# Mutating a minibinder against a DUF1971 protein

The target is a DUF1971 domain-containing protein from Actinomycetota.

Target sequence: MELPEGLTLQRTTPTFDETTVPAALRKAHLVADGVWGRLVVASGSVGFVFDDDPDAVRTVSAGESQVIPPARPHHLVVDGPVALAVEFHR

Starting binder sequence: NKNGGEKLSEPAVQFMLIDAEFEAENIVKEAKKRGKNVKKVRRKVEKFLKWLERELKKGRIDDDYEAMEKFKKEVLSSQ

Co-folded model of the target and the binder:
């Protein structure tokens, strides 16, 4: 899955580690309509799950990213060391 | 009866506020589309986001979902 063409990076969150990832991201979460997220992992790894496909856990590792479509429920599985941030594109 | 333990970290509060700002911008766009007074709506949005920041920092809430839905309904239906 790729970001649509023509979007511009609007905001990037602070970097989270395995102890500071918000609880809201560990349970079903939505990015606002018209906004695309991108989970970026700088070190370690994290599991990413779309809640409409709960058996498909995607491991996002250092140097990789995961696109988050607008309004699609998802959550993270944090079970080890990680440094990650979320970009917001519109 | 527990409120989920500790307060959100400062980075987590900033994440929640960034997310809320985008939703608030969508509310302003919808208000404009409905012919509402955009300056008045923007003032309400500013007050709401400041209130939300305080609640998240104090740990009274750990997610903006319900508060944002209520705010959206009030703003779009009352003006």
């Amino acid at each position: 899955m790729e970001l649509p063409e023509g979007l511009t990076l609007q905001r990037t969150t602070p970097t989270f580690d395995e102890t500071t990832v918000p609880a809201a991201l560990r349970k079903a979460h939505l990015v606002a309509d018209g906004v695309w997220g991108r989970l970026v992992v700088a070190s370690g790894s994290v599991g990413f799950v779309f809640d409409d496909d709960p058996d498909a856990v995607r491991t996002v590792s250092a140097g990789e990213s995961q696109v988050i479509p607008p309004a699609r429920p998802h959550h993270l599985v944090v079970d080890g060391p990680v440094a990650l941030a979320v970009e917001f594109h519109r | 009866n527990k409120n989920g333990g500790e307060k959100l970290s400062e980075p987590a509060v900033q994440f929640m506020l960034i997310d809320a700002e985008f939703e608030a911008e969508n509310i302003v766009k919808e208000a404009k589309k409905r012919g509402k007074n955009v300056k008045k709506v923007r003032r309400k949005v500013e007050k709401f986001l400041k209130w939300l920041e305080r609640e998240l920092k104090k740990g009274r809430i750990d997610d903006d979902y319900e508060a944002m839905e209520k705010f959206k309904k009030e703003v779009l239906s009352s003006q």

Every structure and binding outcome here is a computed prediction, and none has been measured.

Mutant 1. Q: Will the target be bound less tightly with tyrosine in place of the binder's Asn26 and glutamate in place of Asp63? A: Yes, less tightly, the prediction says. Asn26, on the binder's first helix, hydrogen-bonds to the backbone of target Asp33, while Asp63, in a loop, only grazes target Lys27. A bulky ring may not reproduce that short polar link, but the mutant has no reliable modelled position, and either mutation could be responsible. The starting sequence remains the working design.

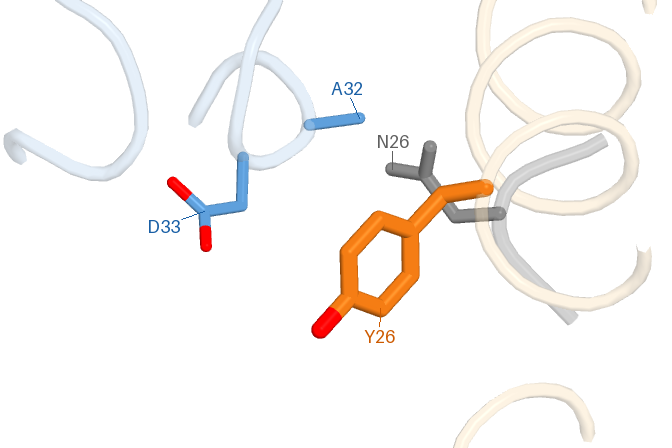
Tyrosine in place of Asn26 near target Ala32 and Asp33, with the old side chain gray, the new one orange and the target's residues blue. Throughout, dashed lines are the polar contacts of just the one model drawn; some don't hold up in repeat predictions, and the text doesn't count them.

Mutant 2. Q: Is the binder worse than the working design with glutamate in place of Ile18 and glutamine in place of Phe22? A: Yes, it is predicted to bind worse. Both original side chains rest against target Arg11 and Phe88, with Ile18 also reaching Thr13 and Phe22 reaching Gln10, Val35 and Arg90. The mutant cannot be placed with confidence, plausibly because two polar groups cover this partly greasy surface poorly.

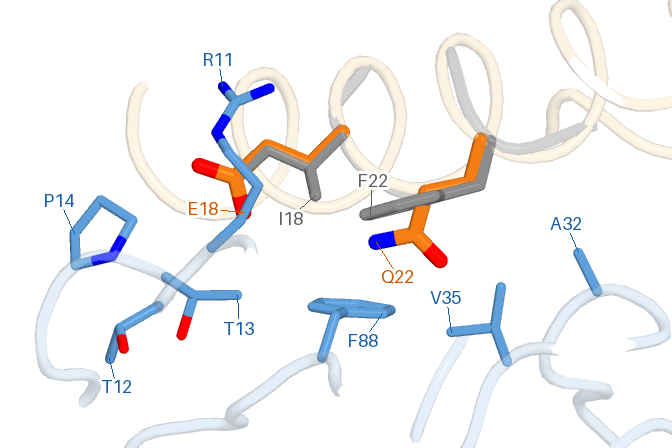
Glutamate in place of Ile18 and glutamine in place of Phe22, overlaid on the working design's pose near target Arg11, Thr13, Val35 and Phe88.

Mutant 3. Q: Does phenylalanine in place of Ile18, with tyrosine in place of Glu25, weaken or strengthen binding? A: It weakens predicted binding. Tyrosine lacks the charge for Glu25's salt bridge to target Arg90, and phenylalanine may be too large for the spot Ile18 occupies. Without a dependable structure, neither explanation can be checked.

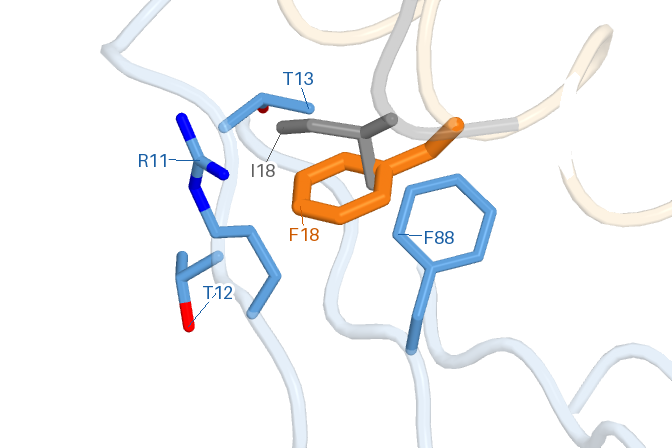
Phenylalanine in place of Ile18, beside target Arg11, Thr13 and Phe88.

Mutant 4. Q: Will the target be held less tightly with arginine in place of Glu21 and glutamate in place of Asp62? A: Yes, a looser hold is predicted. Both original residues form salt bridges, Glu21 to target Arg11 and the loop's Asp62 to target Lys27. The new contacts are uncertain. Facing Arg11 with another positive charge looks more disruptive than lengthening an acid, though this pair does not separate the effects.

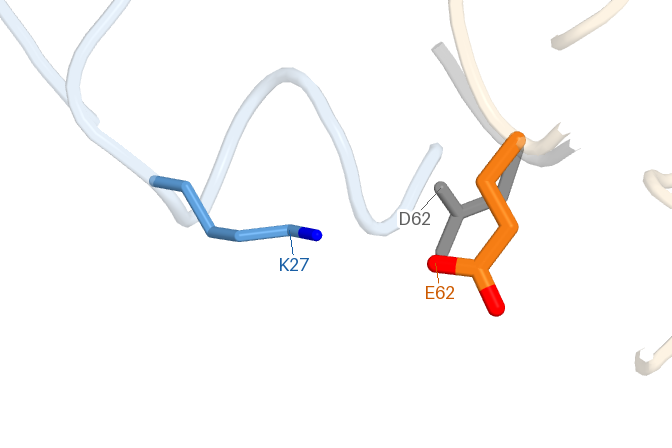
Glutamate in place of Asp62, beside target Lys27.

Mutant 5. Q: Is the binder worse with just leucine in place of Glu21? A: Yes, its computed binding is worse. Leucine suits a helix but cannot form Glu21's salt bridge with target Arg11. No trustworthy complex emerges, and since this is the only mutation, the charge pairing appears to matter.

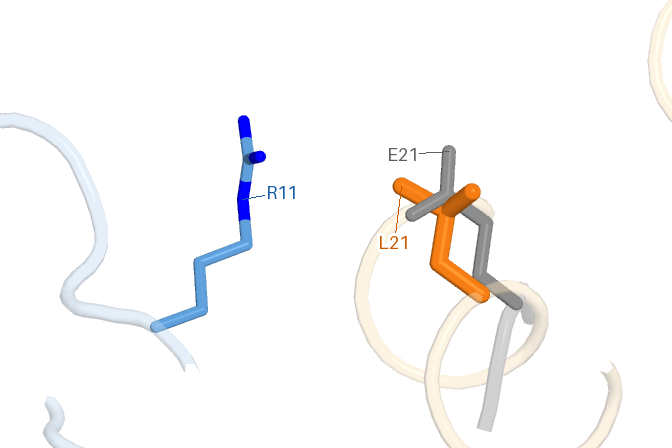
Leucine in place of Glu21, beside target Arg11.

Mutant 6. Q: Does tryptophan in place of Phe22 weaken or strengthen binding? A: It weakens it in the prediction. Phe22 nestles among target Gln10, Arg11, Val35, Phe88 and Arg90. Tryptophan is also aromatic, but its double ring may not fit the same space, and the mutant's position on the target is left unresolved.

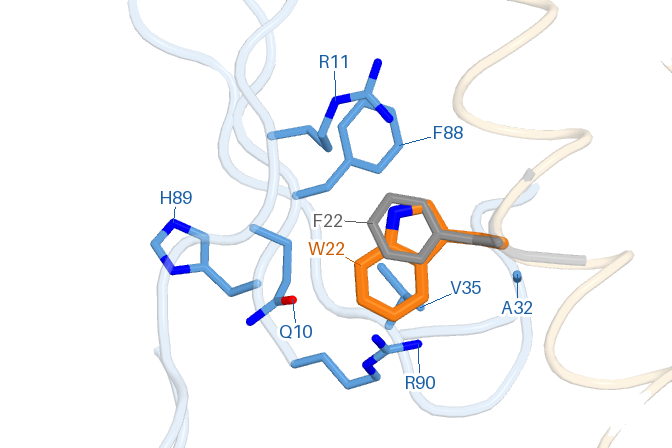
Tryptophan in place of Phe22, overlaid on the working design's pose near target Gln10, Arg11, Val35, Phe88 and Arg90.

Mutant 7. Q: Will the target be bound less tightly with asparagine in place of Lys2 and arginine in place of Glu21? A: Yes, weaker binding is expected. Lys2 sits in a loop with no lasting target contact, so suspicion falls on the charge reversal opposite target Arg11. The modelled complex is too uncertain to confirm this, but it agrees with both earlier losses of Glu21.

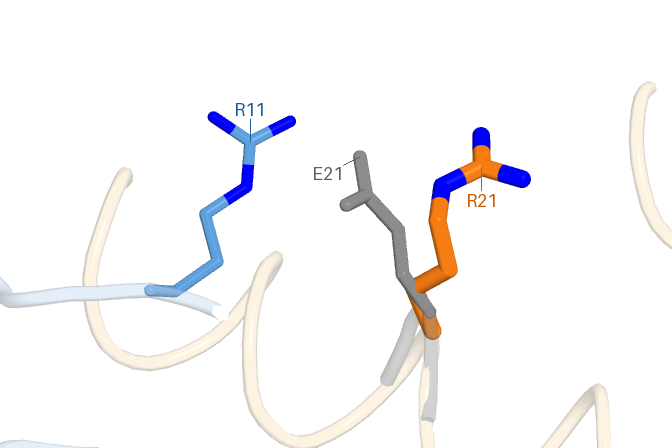
Arginine in place of Glu21, beside target Arg11.

Mutant 8. Q: Is the binder worse than the working design with histidine in place of Met16? A: No, it is predicted to bind far better. Met16, on the first helix, leans on target Ala24, whereas histidine only brushes Ala24 and Pro22. Elsewhere, binder Glu23 now meets target Ala32, and binder Tyr65 gains a contact with target His29 as binder Phe15 loses one. Histidine's own contacts do not explain so large a gain; perhaps removing methionine lets the binder settle differently. This mutant becomes the working design.

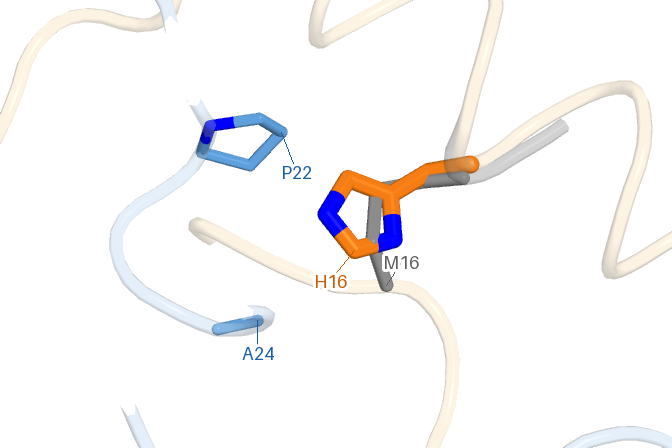
Histidine in place of Met16, beside target Pro22 and Ala24.

Mutant 9. Q: Does glutamate in place of both Gln14 and Tyr65 weaken or strengthen binding? A: It strengthens modelled binding. Position 14 lies against target Pro14 before and after. On the third helix, Glu65 gives up tyrosine's contact with target His29 and only skims Leu30. Binder Phe15 regains His29 while losing target Phe88, and binder Asp19 hydrogen-bonds to His29. Removing the tyrosine may leave His29 freer to meet the first helix, though neither mutation is tested alone. Both carry forward.

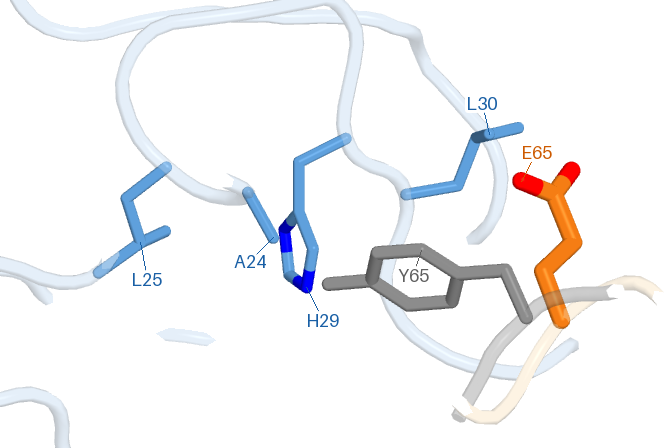
Glutamate in place of Tyr65, near target Ala24, Leu25, His29 and Leu30.

Mutant 10. Q: Will the target be held less tightly with isoleucine in place of Ala12 and glutamate in place of Ile18? A: Yes, far less tightly, by prediction. Little Ala12 sits against target Pro22, where a branched side chain could cause crowding, and glutamate puts a charge on the surface Ile18 covers. Either could hurt, and no convincing bound arrangement is found.

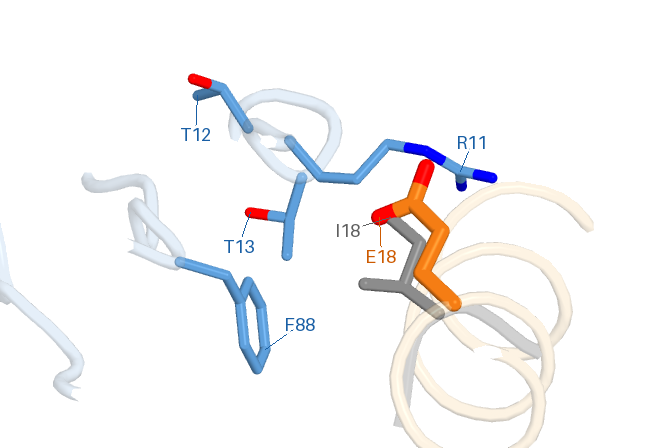
Glutamate in place of Ile18, overlaid on the working design's pose near target Arg11, Thr13 and Phe88.

Mutant 11. Q: Is the binder worse with valine in place of Glu23? A: Yes, it is predicted to bind far worse. Glu23 simply rests against target Ala32, which hardly explains such a drop, and the mutant's contacts are unclear. Valine branches close to the backbone and is a poor helix former, so it may unsettle the main binding helix.

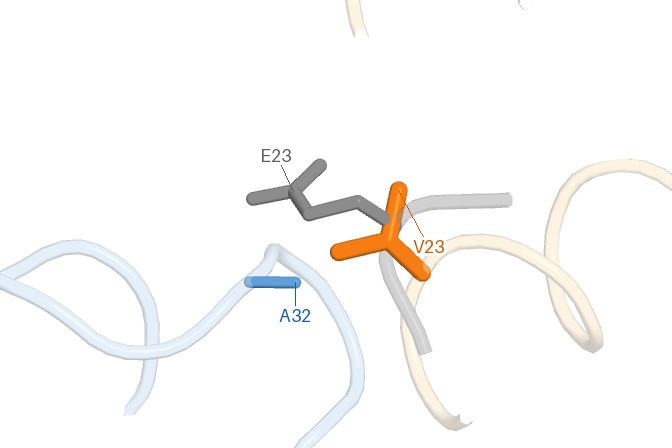
Valine in place of Glu23, beside target Ala32.

Mutant 12. Q: Does glutamate in place of Asp19 weaken or strengthen binding? A: It strengthens predicted binding. Glutamate keeps aspartate's hydrogen bond to target His29 and adds contact with target Phe88. The extra methylene probably supplies the reach to serve both partners without altering the charge. Glu19 joins the working design.

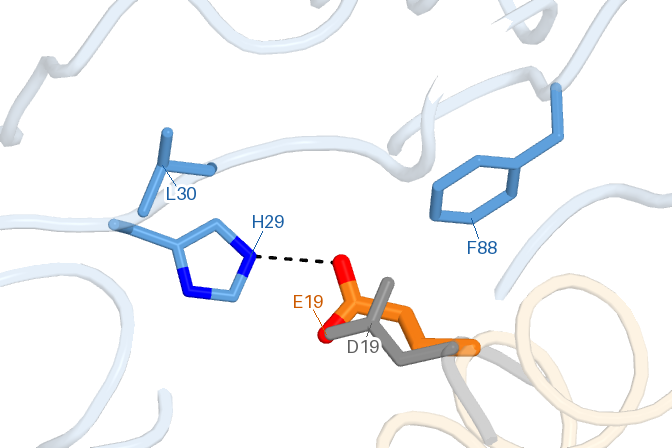
Glutamate in place of Asp19, near target His29, Leu30 and Phe88.

Mutant 13. Q: Will the target be bound less tightly with aspartate in place of Phe22? A: Yes, computed binding is looser. Aspartate still touches target Val35 and gains a salt bridge and a backbone hydrogen bond with Arg90, while binder Glu19 settles against target His29. However, the ring's contacts with target Gln10, Arg11 and Phe88 vanish. The new polar links apparently cannot repay that loss, so Phe22 stays.

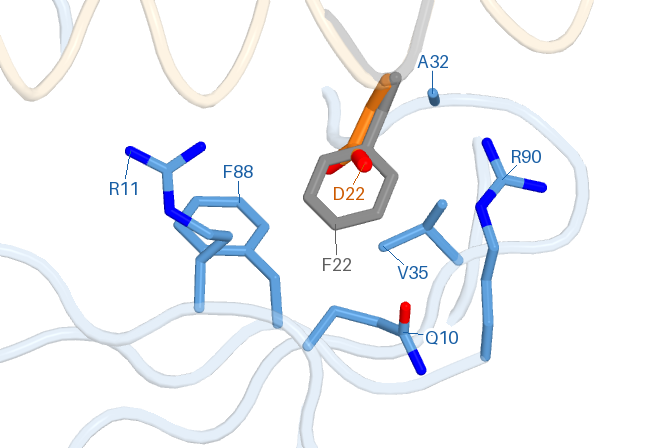
Aspartate in place of Phe22, among target Gln10, Arg11, Val35, Phe88 and Arg90.

Mutant 14. Q: Is the binder worse than the working design with glutamate in place of both Ile18 and Asn26? A: Yes, it is expected to bind far worse. Asn26 at this stage hydrogen-bonds to target Arg90 as well as the Asp33 backbone. Glutamate lacks its hydrogen-bond donor, and Ile18's nonpolar surface disappears too. With two mutations and no credible placement, the blame cannot be divided.

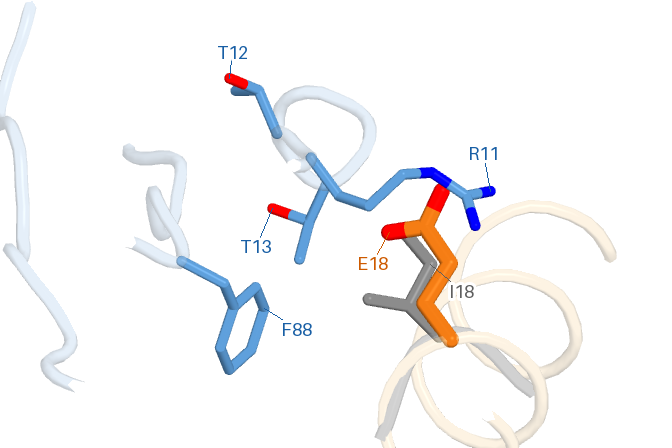
Glutamate in place of Ile18, superimposed on the working design's pose beside target Arg11, Thr12, Thr13 and Phe88.

Mutant 15. Q: Does lysine in place of both Pro11 and Glu23 weaken or strengthen binding? A: It strengthens it in the model. Lys11 preserves proline's contacts with target Pro14 and Phe16 and adds a hydrogen bond to the Thr15 backbone. Lys23 touches target Ala32 more lightly than glutamate does, and the salt bridge from binder Glu25 to target Arg90 returns. These polar links may explain the gain, although neither lysine can claim it alone. Both are kept.

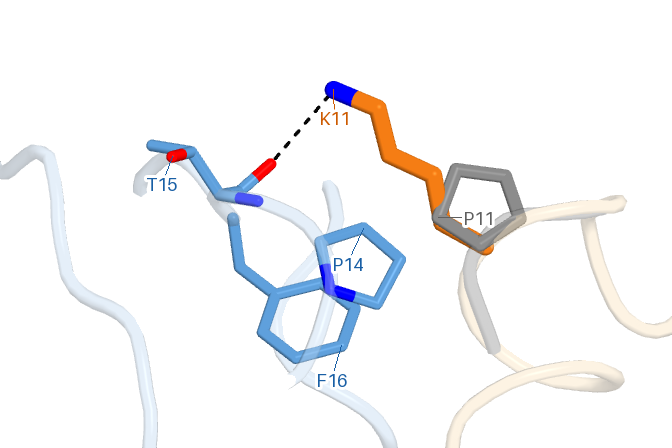
Lysine in place of Pro11, beside target Pro14, Thr15 and Phe16.

Mutant 16. Q: Will the target be held less tightly with aspartate in place of Ile18? A: Yes, the predicted hold is far weaker. Aspartate stays against target Arg11 and even forms a salt bridge with it, but loses Thr13 and Phe88. Binder Phe15 picks up Phe88 without rescuing the result. Together with the glutamate and phenylalanine mutants, this suggests that position 18 needs a nonpolar side chain of about isoleucine's size.

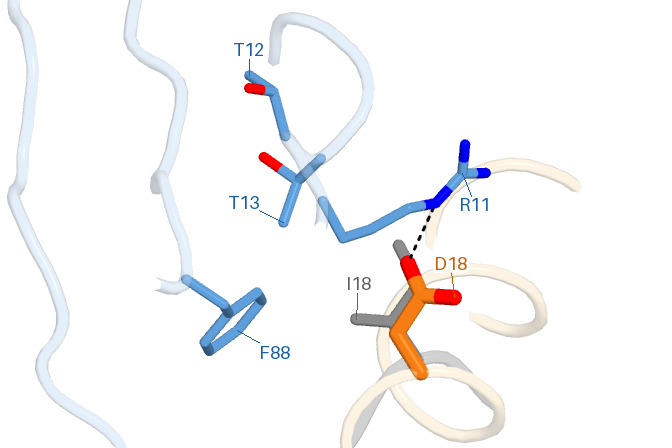
Aspartate in place of Ile18, beside target Arg11, Thr13 and Phe88.

Mutant 17. Q: Is the binder worse with threonine in place of Lys11 and serine in place of Asp63? A: Yes, modelled binding is worse. Threonine still lies against target Pro14 and Phe16 but lacks the hydrogen bond to Thr15, and serine drops Asp63's faint contacts with target Ala24 and Lys27. The missing bond is a plausible cause, though the loop may contribute. Neither mutation is kept.

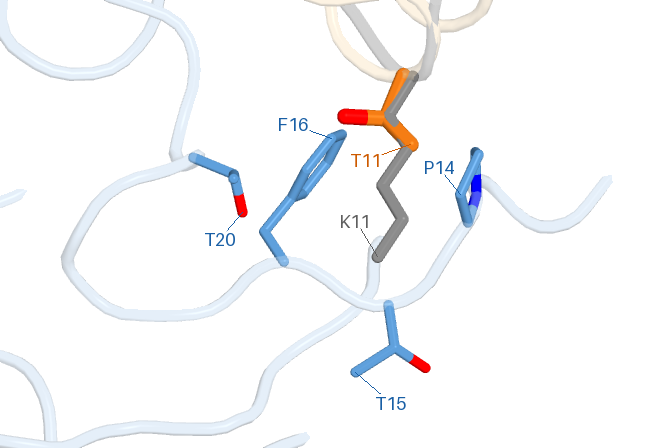
Threonine in place of Lys11, near target Pro14, Thr15, Phe16 and Thr20.

The best design overall is mutant 15, which carries Lys11, Glu14, His16, Glu19, Lys23 and Glu65. It is predicted to bind far better than the starting design, with a confidently modelled interface.

Final binder sequence: NKNGGEKLSEKAVEFHLIEAEFKAENIVKEAKKRGKNVKKVRRKVEKFLKWLERELKKGRIDDDEEAMEKFKKEVLSSQ

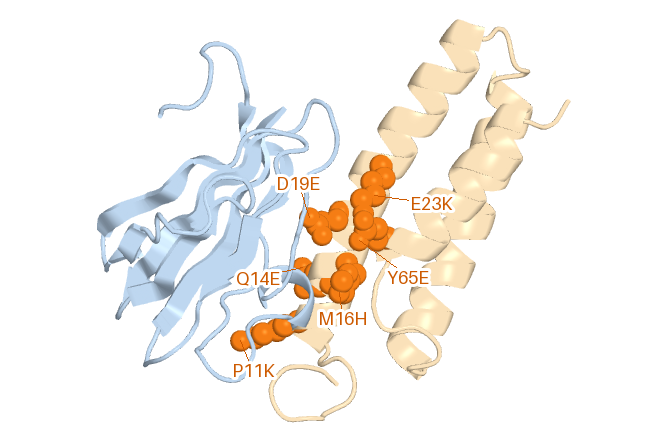
The whole final complex, with the target pale blue, the binder pale orange and the side chains that differ from the start as orange spheres.

The predictions favor a binder that presents one helix with a nonpolar center. Phe15 covers target Thr13, Phe16, Pro22, Leu25 and His29, with small Ala12 alongside at Pro22. Ile18 and Phe22 share the surface around target Arg11 and Phe88, where a medium aliphatic side chain and a single aromatic ring fare best.

Around that center, they favor polar side chains that reach specific partners: Glu19 for target His29, Glu21 for target Arg11 and, on the less direct evidence of paired mutations, Lys11 for the target's Thr15 backbone, Glu25 for its Arg90 and Asn26 for its Asp33 backbone. Histidine is strongly preferred over methionine at position 16, despite making little contact.

The changes to avoid are acids or larger rings at binder positions 18 and 22, loss of the negative charge at 21, and valine at 23. On this target, a new salt bridge is predicted to be a poor trade whenever it costs the central nonpolar packing.